Edits to a minibinder against a bacterial methyltransferase

The binder covers a patch of a bacterial methyltransferase made of several strands, the end of a helix and nearby loops, where hydrophobic side chains lie among charged ones. The binder has 90 residues and makes most of its contacts through helix 4.

Target sequence: MKKIRPTSGKVKQALFNILYDITGESFLDLFAGTGEIGLTAVKKGASQVIFVEKDRKRAEQIKKKVSKYTQNFKVITADAIKFLKNYKKEAFDIIFADPPYDYKDYEKLIDLALEKLSENGVFILEHRSDRHFGADEERTYGDTTLSFWRKA

Starting binder: QTPLTPEDIRRLRRQFGIDGDSDAHPDLNRAFLDYLRNGVPADSPAAAEAAMAGLSAEDARRFRRRRAFLYFEAWRSGLSAEEVADRLLQ

Modelled complex:
């Protein structure tokens, strides 16, 4: 099974209800997949959205889809951890990660993502509900959990 | 839901420039304090935009981030943003 599973409509709706007003915020979609989460951030007024997707074909499709709505975005064809290690520019206000179900590097991902948050930023991890990673807050939607870390 | 503790209140007051010892962002701190008092009860994007009038682009970005964080703390504690603001202004 090599197909990605996009975030469910219910989980996406809950995420953006929790985030509330993201006008002018920078947004990082670390495992962009179809780009639906980052595109929703664009539509809700995020000012700088970066999509990270390691599959080149999916990355090109994200670029085509998002360019219909804005020119102020970037799509980076890269592994998420490699991207985070190499990224040396301004921190992100919001970082979202929905890694595949068999992902093994959760602790490293979380540590690196937290390093790249701006002051008062939030990191959101979508994962299976049978896992727990010590988040500041969790919300469970059936088999899927959103975990939230904030940076003071 | 995670209750808003006295430690959370102290942290938020420092983060929002209410109890901070630093004058790093005086215009921002003044604008955000006024927003907590007068803008949050209106609960509108227009009130937030009015509160940011005259801020530099950088301070406006910081204002938006503080506002987003206020609503996140309200969400996680089960309070309204107005209730959180009231507690911060005690």
């Amino acid at each position: 099974m090599k197909k990605i599973r996009p975030t469910s409509g219910k989980v996406k709706q809950a995420l953006f209800n929790i985030l509330y007003d993201i006008t002018g915020e920078s947004f990082l979609d670390l495992f962009a997949g179809t780009g639906e989460i980052g595109l929703t951030a664009v539509k809700k007024g995020a000012s700088q959205v970066i999509f990270v997707e390691k599959d080149r074909k999916r990355a090109e499709q994200i670029k085509k889809k998002v360019s219909k709505y804005t020119q102020n975005f970037k799509v980076i064809t890269a592994d998420a951890i490699k991207f985070l290690k190499n990224y040396k520019k301004e921190a992100f206000d919001i970082i979202f990660a929905d890694p595949p179900y068999d992902y093994k590097d959760y602790e490293k991902l979380i540590d690196l993502a937290l390093e790249k948050l701006s002051e008062n930023g939030v990191f959101i991890l979508e994962h299976r509900s049978d896992r727990h990673f010590g988040a500041d807050e969790e919300r469970t939607y059936g088999d899927t959990t959103l975990s939230f870390w904030r940076k003071a | 839901q995670t209750p808003l503790t006295p430690e959370d209140i102290r942290r938020l007051r420092r983060q929002f420039g209410i109890d901070g010892d630093s004058d790093a962002h005086p215009d921002l701190n003044r604008a955000f304090l006024d927003y907590l008092r007068n803008g949050v009860p209106a609960d509108s994007p227009a009130a937030a935009e009015a509160a940011m009038a005259g801020l530099s682009a950088e301070d406006a970005r910081r204002f938006r981030r503080r506002r987003a964080f206020l609503y996140f703390e309200a969400w996680r504690s089960g309070l309204s943003a107005e209730e959180v603001a009231d507690r911060l202004l005690q």

All structures here are computed, as is every verdict on whether binding rises, falls or holds; nothing is measured. Each mutant is built on the best design so far, the incumbent, and compared with it.

1. Q15S. Binder Gln15, in helix 1, hydrogen-bonds to target Asn120 and rests against Ala152. With Q15S, the binder is predicted to bind much more tightly. Ser15 keeps the hydrogen bond, while binder Phe69 gains contact with target Val122 and Ala152. The shorter side chain may leave room for that ring to settle. This mutant becomes the incumbent.

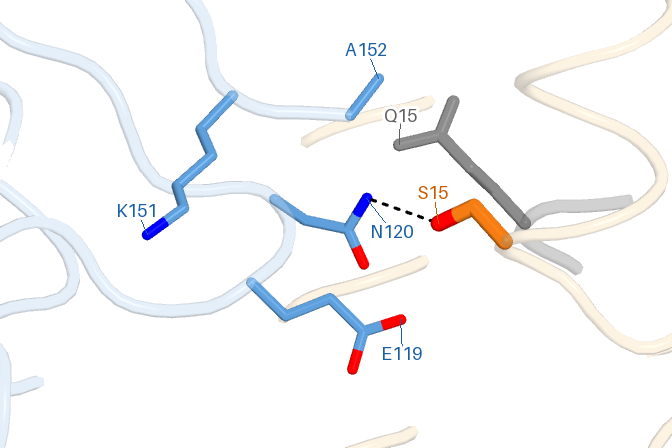
Q15S near target Asn120 and Ala152, with the old side chain gray, the new one orange and target residues blue. Only one of the repeated predictions is pictured each time, with dashes for its possible hydrogen bonds; the text goes by what most predictions agree on, which may be fewer bonds.

2. F69H. Binder Phe69, in helix 4, lies against target Asn120, Val122, Arg150 and Ala152. Following F69H, the complex shows essentially unchanged predicted binding. His69 loses Val122 but hydrogen-bonds to Asn120, plausibly an even trade. Binder Asp8 also loses its salt bridge to target Arg150. The incumbent stays.

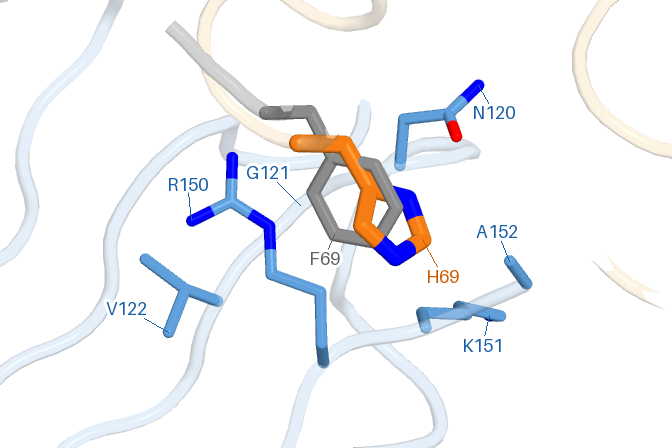
F69H beside target Asn120, Val122, Arg150 and Ala152.

3. W75F. Binder Trp75, in helix 4, spans target Ile18, Glu137, Arg139 and Phe148. Flagging W75F: predicted to be far looser than the incumbent. The mutant has no reliable docked position. A single ring is probably too small to cover this patch.

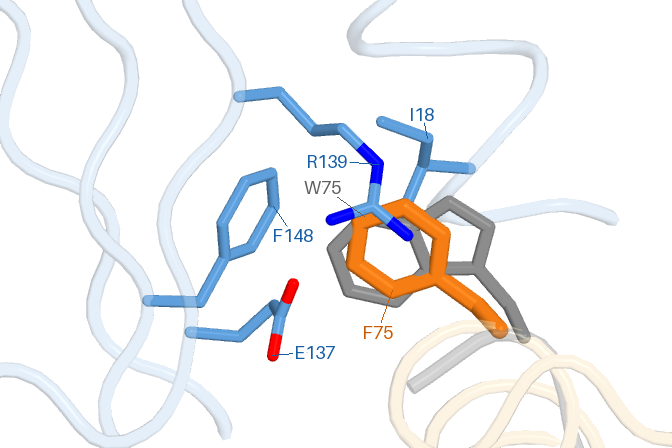
W75F with target Ile18, Glu137, Arg139 and Phe148.

4. R65L and F72W. In helix 4, binder Arg65 forms a salt bridge with target Glu25, touches Asp93 and hydrogen-bonds to the Asn120 backbone. Binder Phe72 contacts target Ile18, Val122, Phe148 and Arg150. With both edits, the binder is expected to bind much less tightly. Leu65 cannot make the polar bonds, and Trp72 exchanges Val122 for Glu137. Either edit could be responsible.

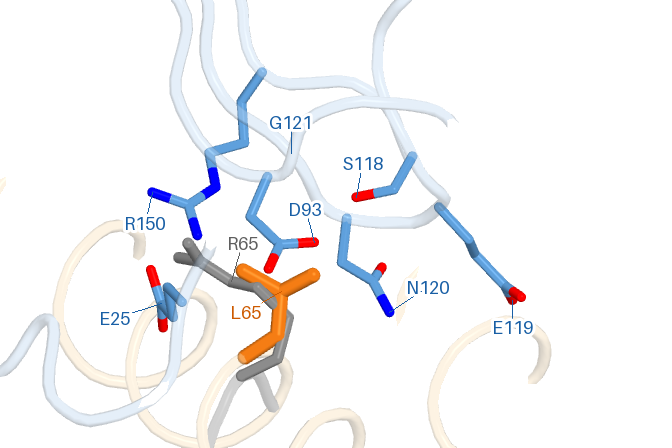
R65L near target Glu25, Asp93 and Asn120.

5. R64T and F69T. Binder Arg64, in helix 4, touches target Thr23, and binder Phe69 covers the site around target Val122. Following these edits, modelled binding is severely impaired. No convincing complex emerges. Losing the ring at 69 may matter, but the two edits cannot be separated.

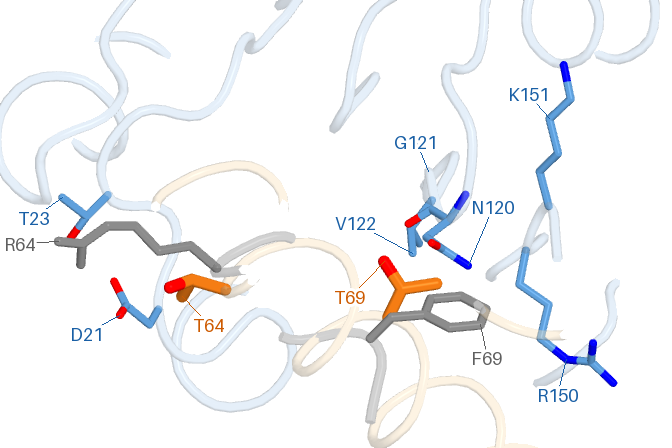
R64T and F69T laid onto the earlier design's pose, near target Thr23, Asn120 and Val122.

6. Q1H. Binder Gln1, in the N-terminal loop, hydrogen-bonds through its backbone to target Glu137. Flagging Q1H: predicted to be tighter than the incumbent. His1 bonds to target Arg139 instead, which may hold the chain end more securely. The edit is carried forward.

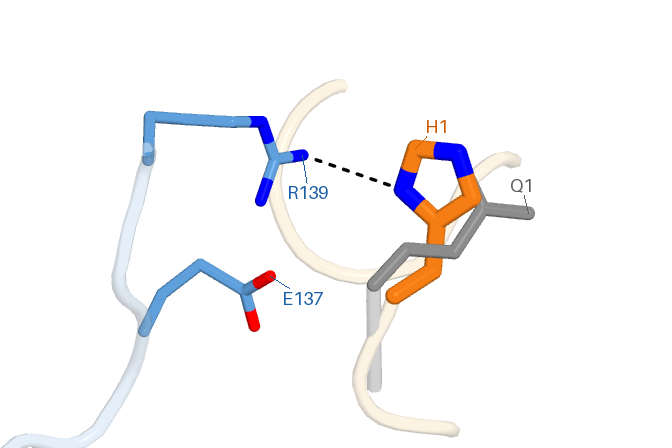
Q1H beside target Glu137 and Arg139.

7. A68N. Binder Ala68, in helix 4, only grazes target Leu19 and Asp21. With A68N, the binder is predicted to bind far less tightly. Asn68 hydrogen-bonds to the Asp21 backbone, but binder His1, Asp8 and Phe69 lose their respective contacts with target Arg139, Arg150 and Val122. The added bulk may shift the binder.

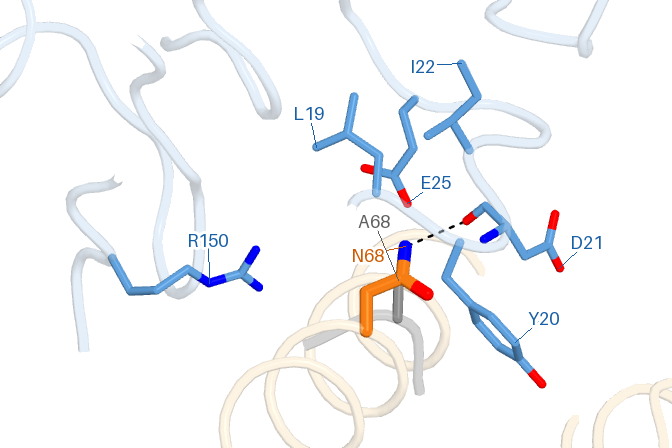
A68N near target Leu19 and Asp21.

8. F69L and Y71E. Binder Phe69 sits against target Val122 and its neighbors, while binder Tyr71, also in helix 4, leans on target Tyr20. Following the pair, computed binding is greatly weakened. The mutant's placement is uncertain. Two aromatic rings go at once, and either loss might explain the result.

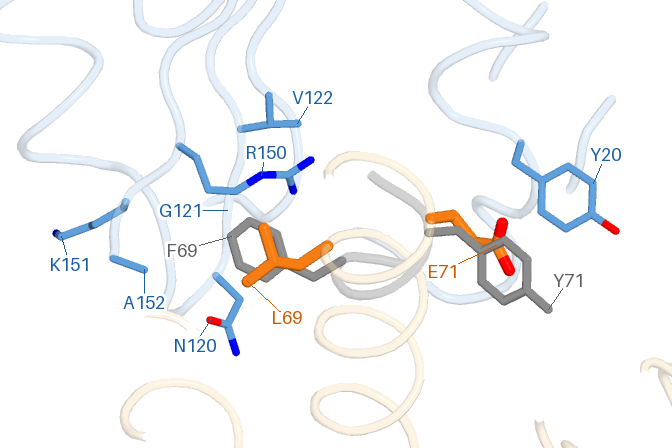
F69L and Y71E with target Tyr20, Asn120, Val122 and Arg150.

9. R66K. Binder Arg66, in helix 4, just brushes target Asn120. Flagging R66K: in the prediction, probably indistinguishable from the incumbent. Lys66 forms a salt bridge with target Glu119, but an ion pair at the rim, likely exposed to water, may add little. The edit is not kept.

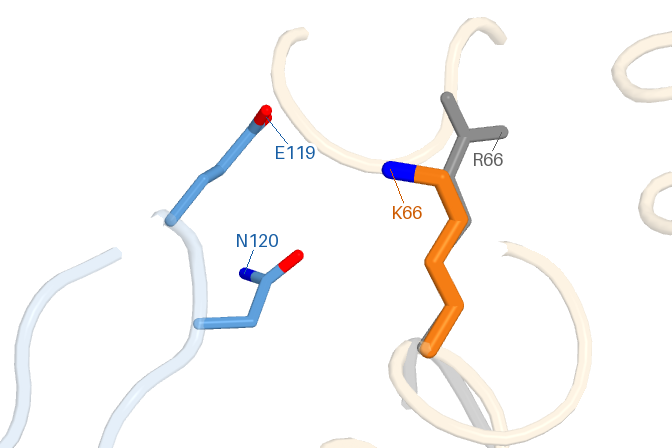
R66K beside target Glu119 and Asn120.

10. E73Q. Binder Glu73, in helix 4, lies against target Arg150 and forms a salt bridge with it. With E73Q, the binder is expected to bind much less tightly. No dependable binding geometry is found. Glutamine keeps the shape and drops the charge, so the charge appears to be what counts.

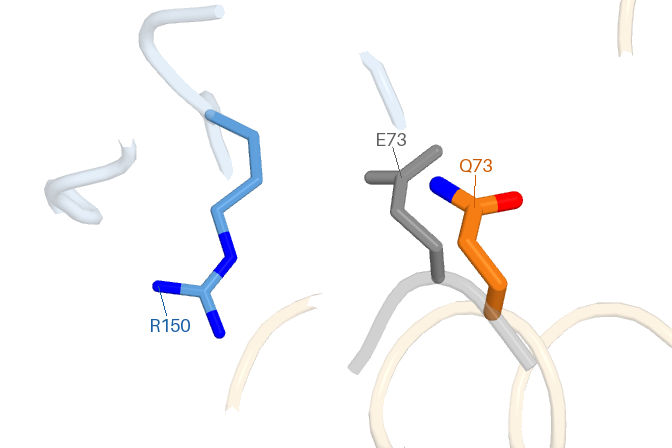
E73Q next to target Arg150.

11. E73F. The same binder glutamate, paired with target Arg150, gives way to an aromatic ring. Following E73F, predicted binding is badly impaired. Again the mutant cannot be placed with confidence. Rings can stack on arginine, but here that seems no substitute for an ion pair.

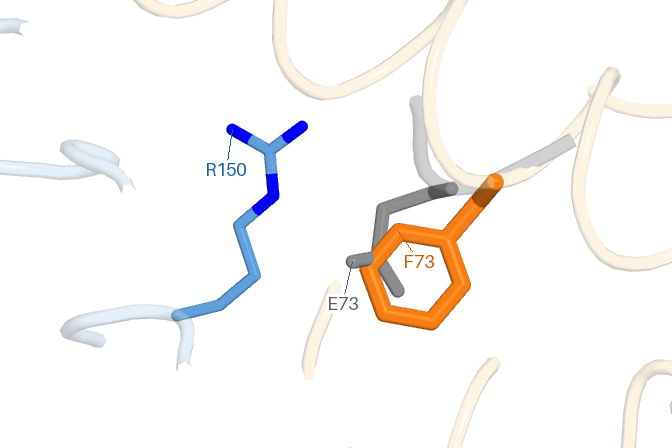
E73F next to target Arg150.

12. A68S and Y71H. Binder Ala68 lightly touches target Leu19 and Asp21, and binder Tyr71 rests on target Tyr20. Flagging the pair: predicted to be tighter than the incumbent. Ser68 hydrogen-bonds to the Asp21 backbone. His71 stays against Tyr20 and hydrogen-bonds to it, as binder Asp43 now does too. These compact polar groups seem to suit the target loop, though neither edit can be credited alone. Both are carried forward.

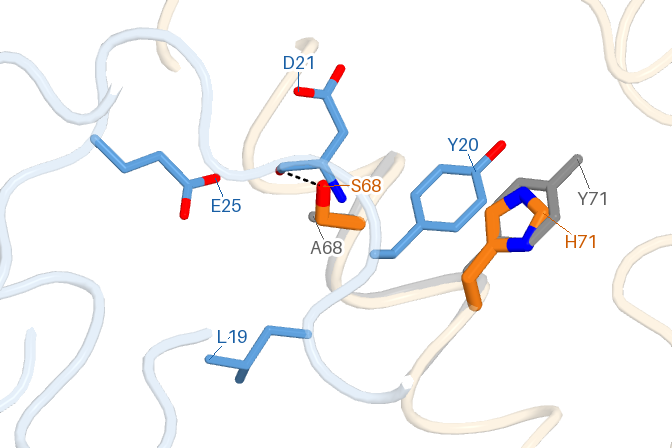
A68S and Y71H with target Leu19, Tyr20 and Asp21.

13. R65Q. Binder Arg65 reaches target Glu25, Asp93 and the Asn120 backbone. With R65Q, the binder is modelled as binding far less tightly. Gln65 hydrogen-bonds to Asp93, but the Glu25 salt bridge goes, as does the one between binder Arg67 and target Asp21. Polarity without positive charge seems insufficient in this acidic spot.

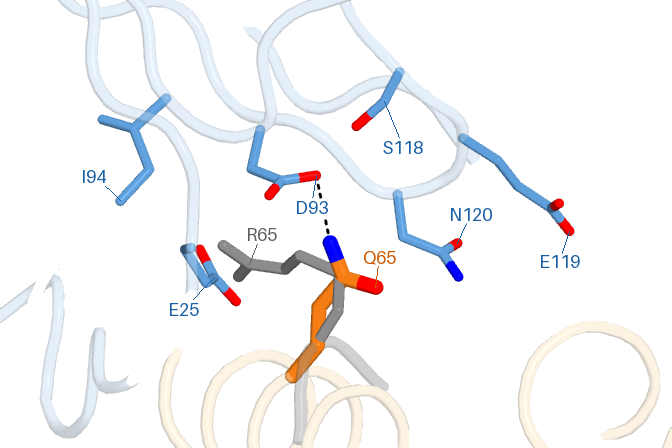
R65Q among target Glu25, Asp93 and Asn120.

14. H1Q and S68N. Binder His1 hydrogen-bonds to target Arg139, and binder Ser68 to the target's Asp21 backbone. Following these edits, the complex shows impaired predicted binding. Gln1 returns to target Glu137, while Asn68 bonds to target Glu25 and the Leu19 and Asp21 backbones. The extra bonds bring no net gain. Each residue fared worse earlier, so both may contribute.

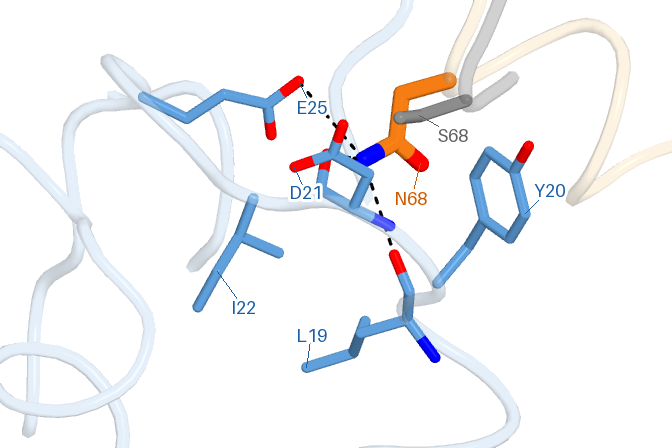
S68N near target Leu19, Asp21 and Glu25.

15. E73M. Binder Glu73 offers its carboxylate to target Arg150. Flagging E73M: predicted to be far looser than the incumbent. Met73 makes no lasting target contact, and binder Asp8 also loses Arg150. As with glutamine and phenylalanine, the missing negative charge is the likely cause.

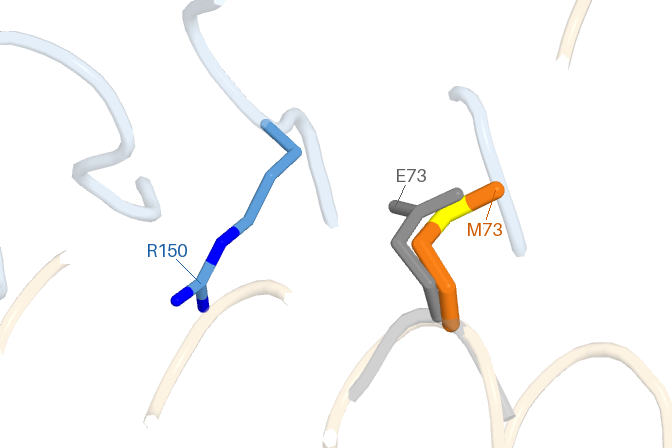
E73M next to target Arg150.

16. R65E. Binder Arg65 sets its positive charge near target Glu25 and Asp93. With R65E, the binder is expected to bind much less tightly. Glu65 hydrogen-bonds to target Ser118, but loses the Glu25 salt bridge and sits close to Asp93. Repulsion probably compounds the loss of the cation.

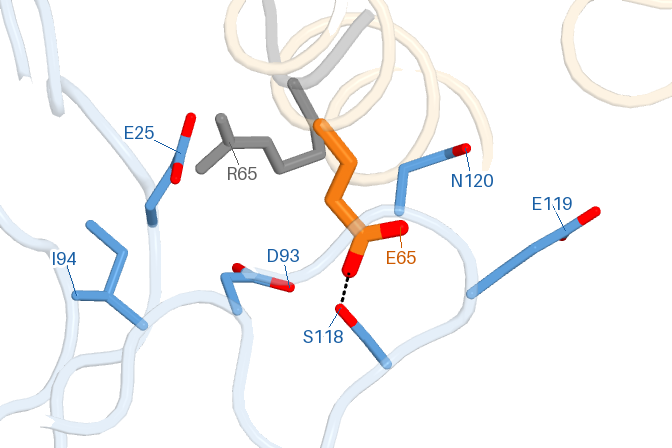
R65E among target Glu25, Asp93 and Ser118.

17. F69R. Binder Phe69 contacts target Asn120, Val122, Arg150 and Ala152. Following F69R, computed binding falls sharply. Arg69 hydrogen-bonds to Asn120, as histidine did, but leaves Val122 and Ala152 and brings a positive charge near Arg150. Since histidine is tolerated, the trouble is probably that charge or the missing ring.

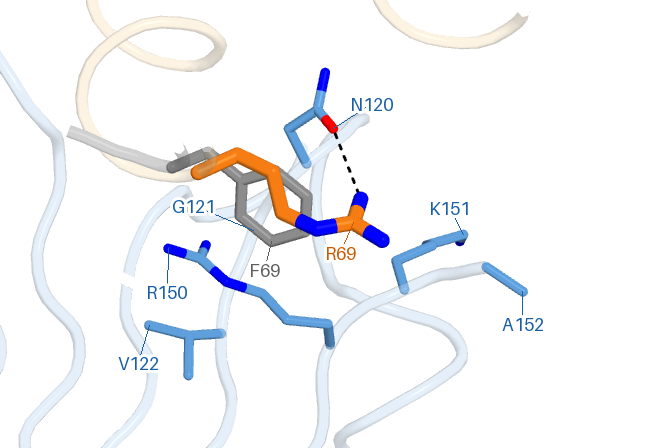
F69R beside target Asn120, Val122, Arg150 and Ala152.

The best design overall is mutant 12, carrying Q1H, Q15S, A68S and Y71H. Its interface is modelled with confidence, and it is predicted to bind far better than the start.

Final binder: HTPLTPEDIRRLRRSFGIDGDSDAHPDLNRAFLDYLRNGVPADSPAAAEAAMAGLSAEDARRFRRRRSFLHFEAWRSGLSAEEVADRLLQ

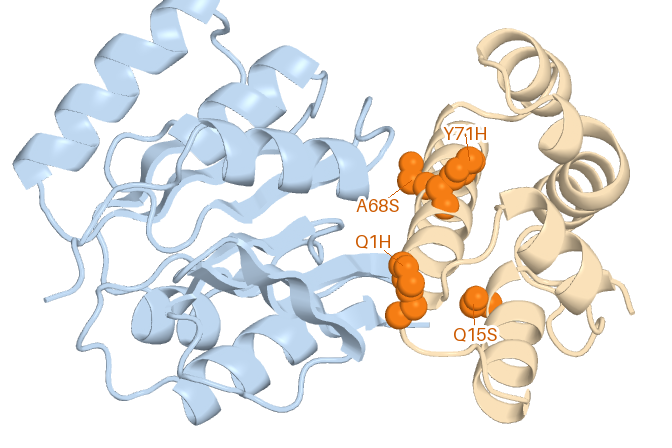
The whole final complex, with the target pale blue, the binder pale orange and side chains that differ from the start as orange spheres.

For this target, the predictions favor a helix 4 that combines matched charges with aromatic packing. Binder position 65 prefers arginine facing target Glu25 and Asp93, and position 73 prefers glutamate facing target Arg150. The binder's rings cover the ground nearby: tryptophan at 75 over target Ile18 and Phe148, phenylalanine or histidine at 69 beside target Asn120, and phenylalanine at 72, which was never varied alone.

Around this core, the predictions favor compact polar residues on the binder: serine at 15 for target Asn120, histidine at 1 for target Arg139, and serine at 68 together with histidine at 71 for the target's Tyr20–Asp21 loop. They argue against removing the charge at binder position 65 or 73, shrinking the ring at 75, or placing arginine at 69 or asparagine at 68, even when the replacement brings a new hydrogen bond.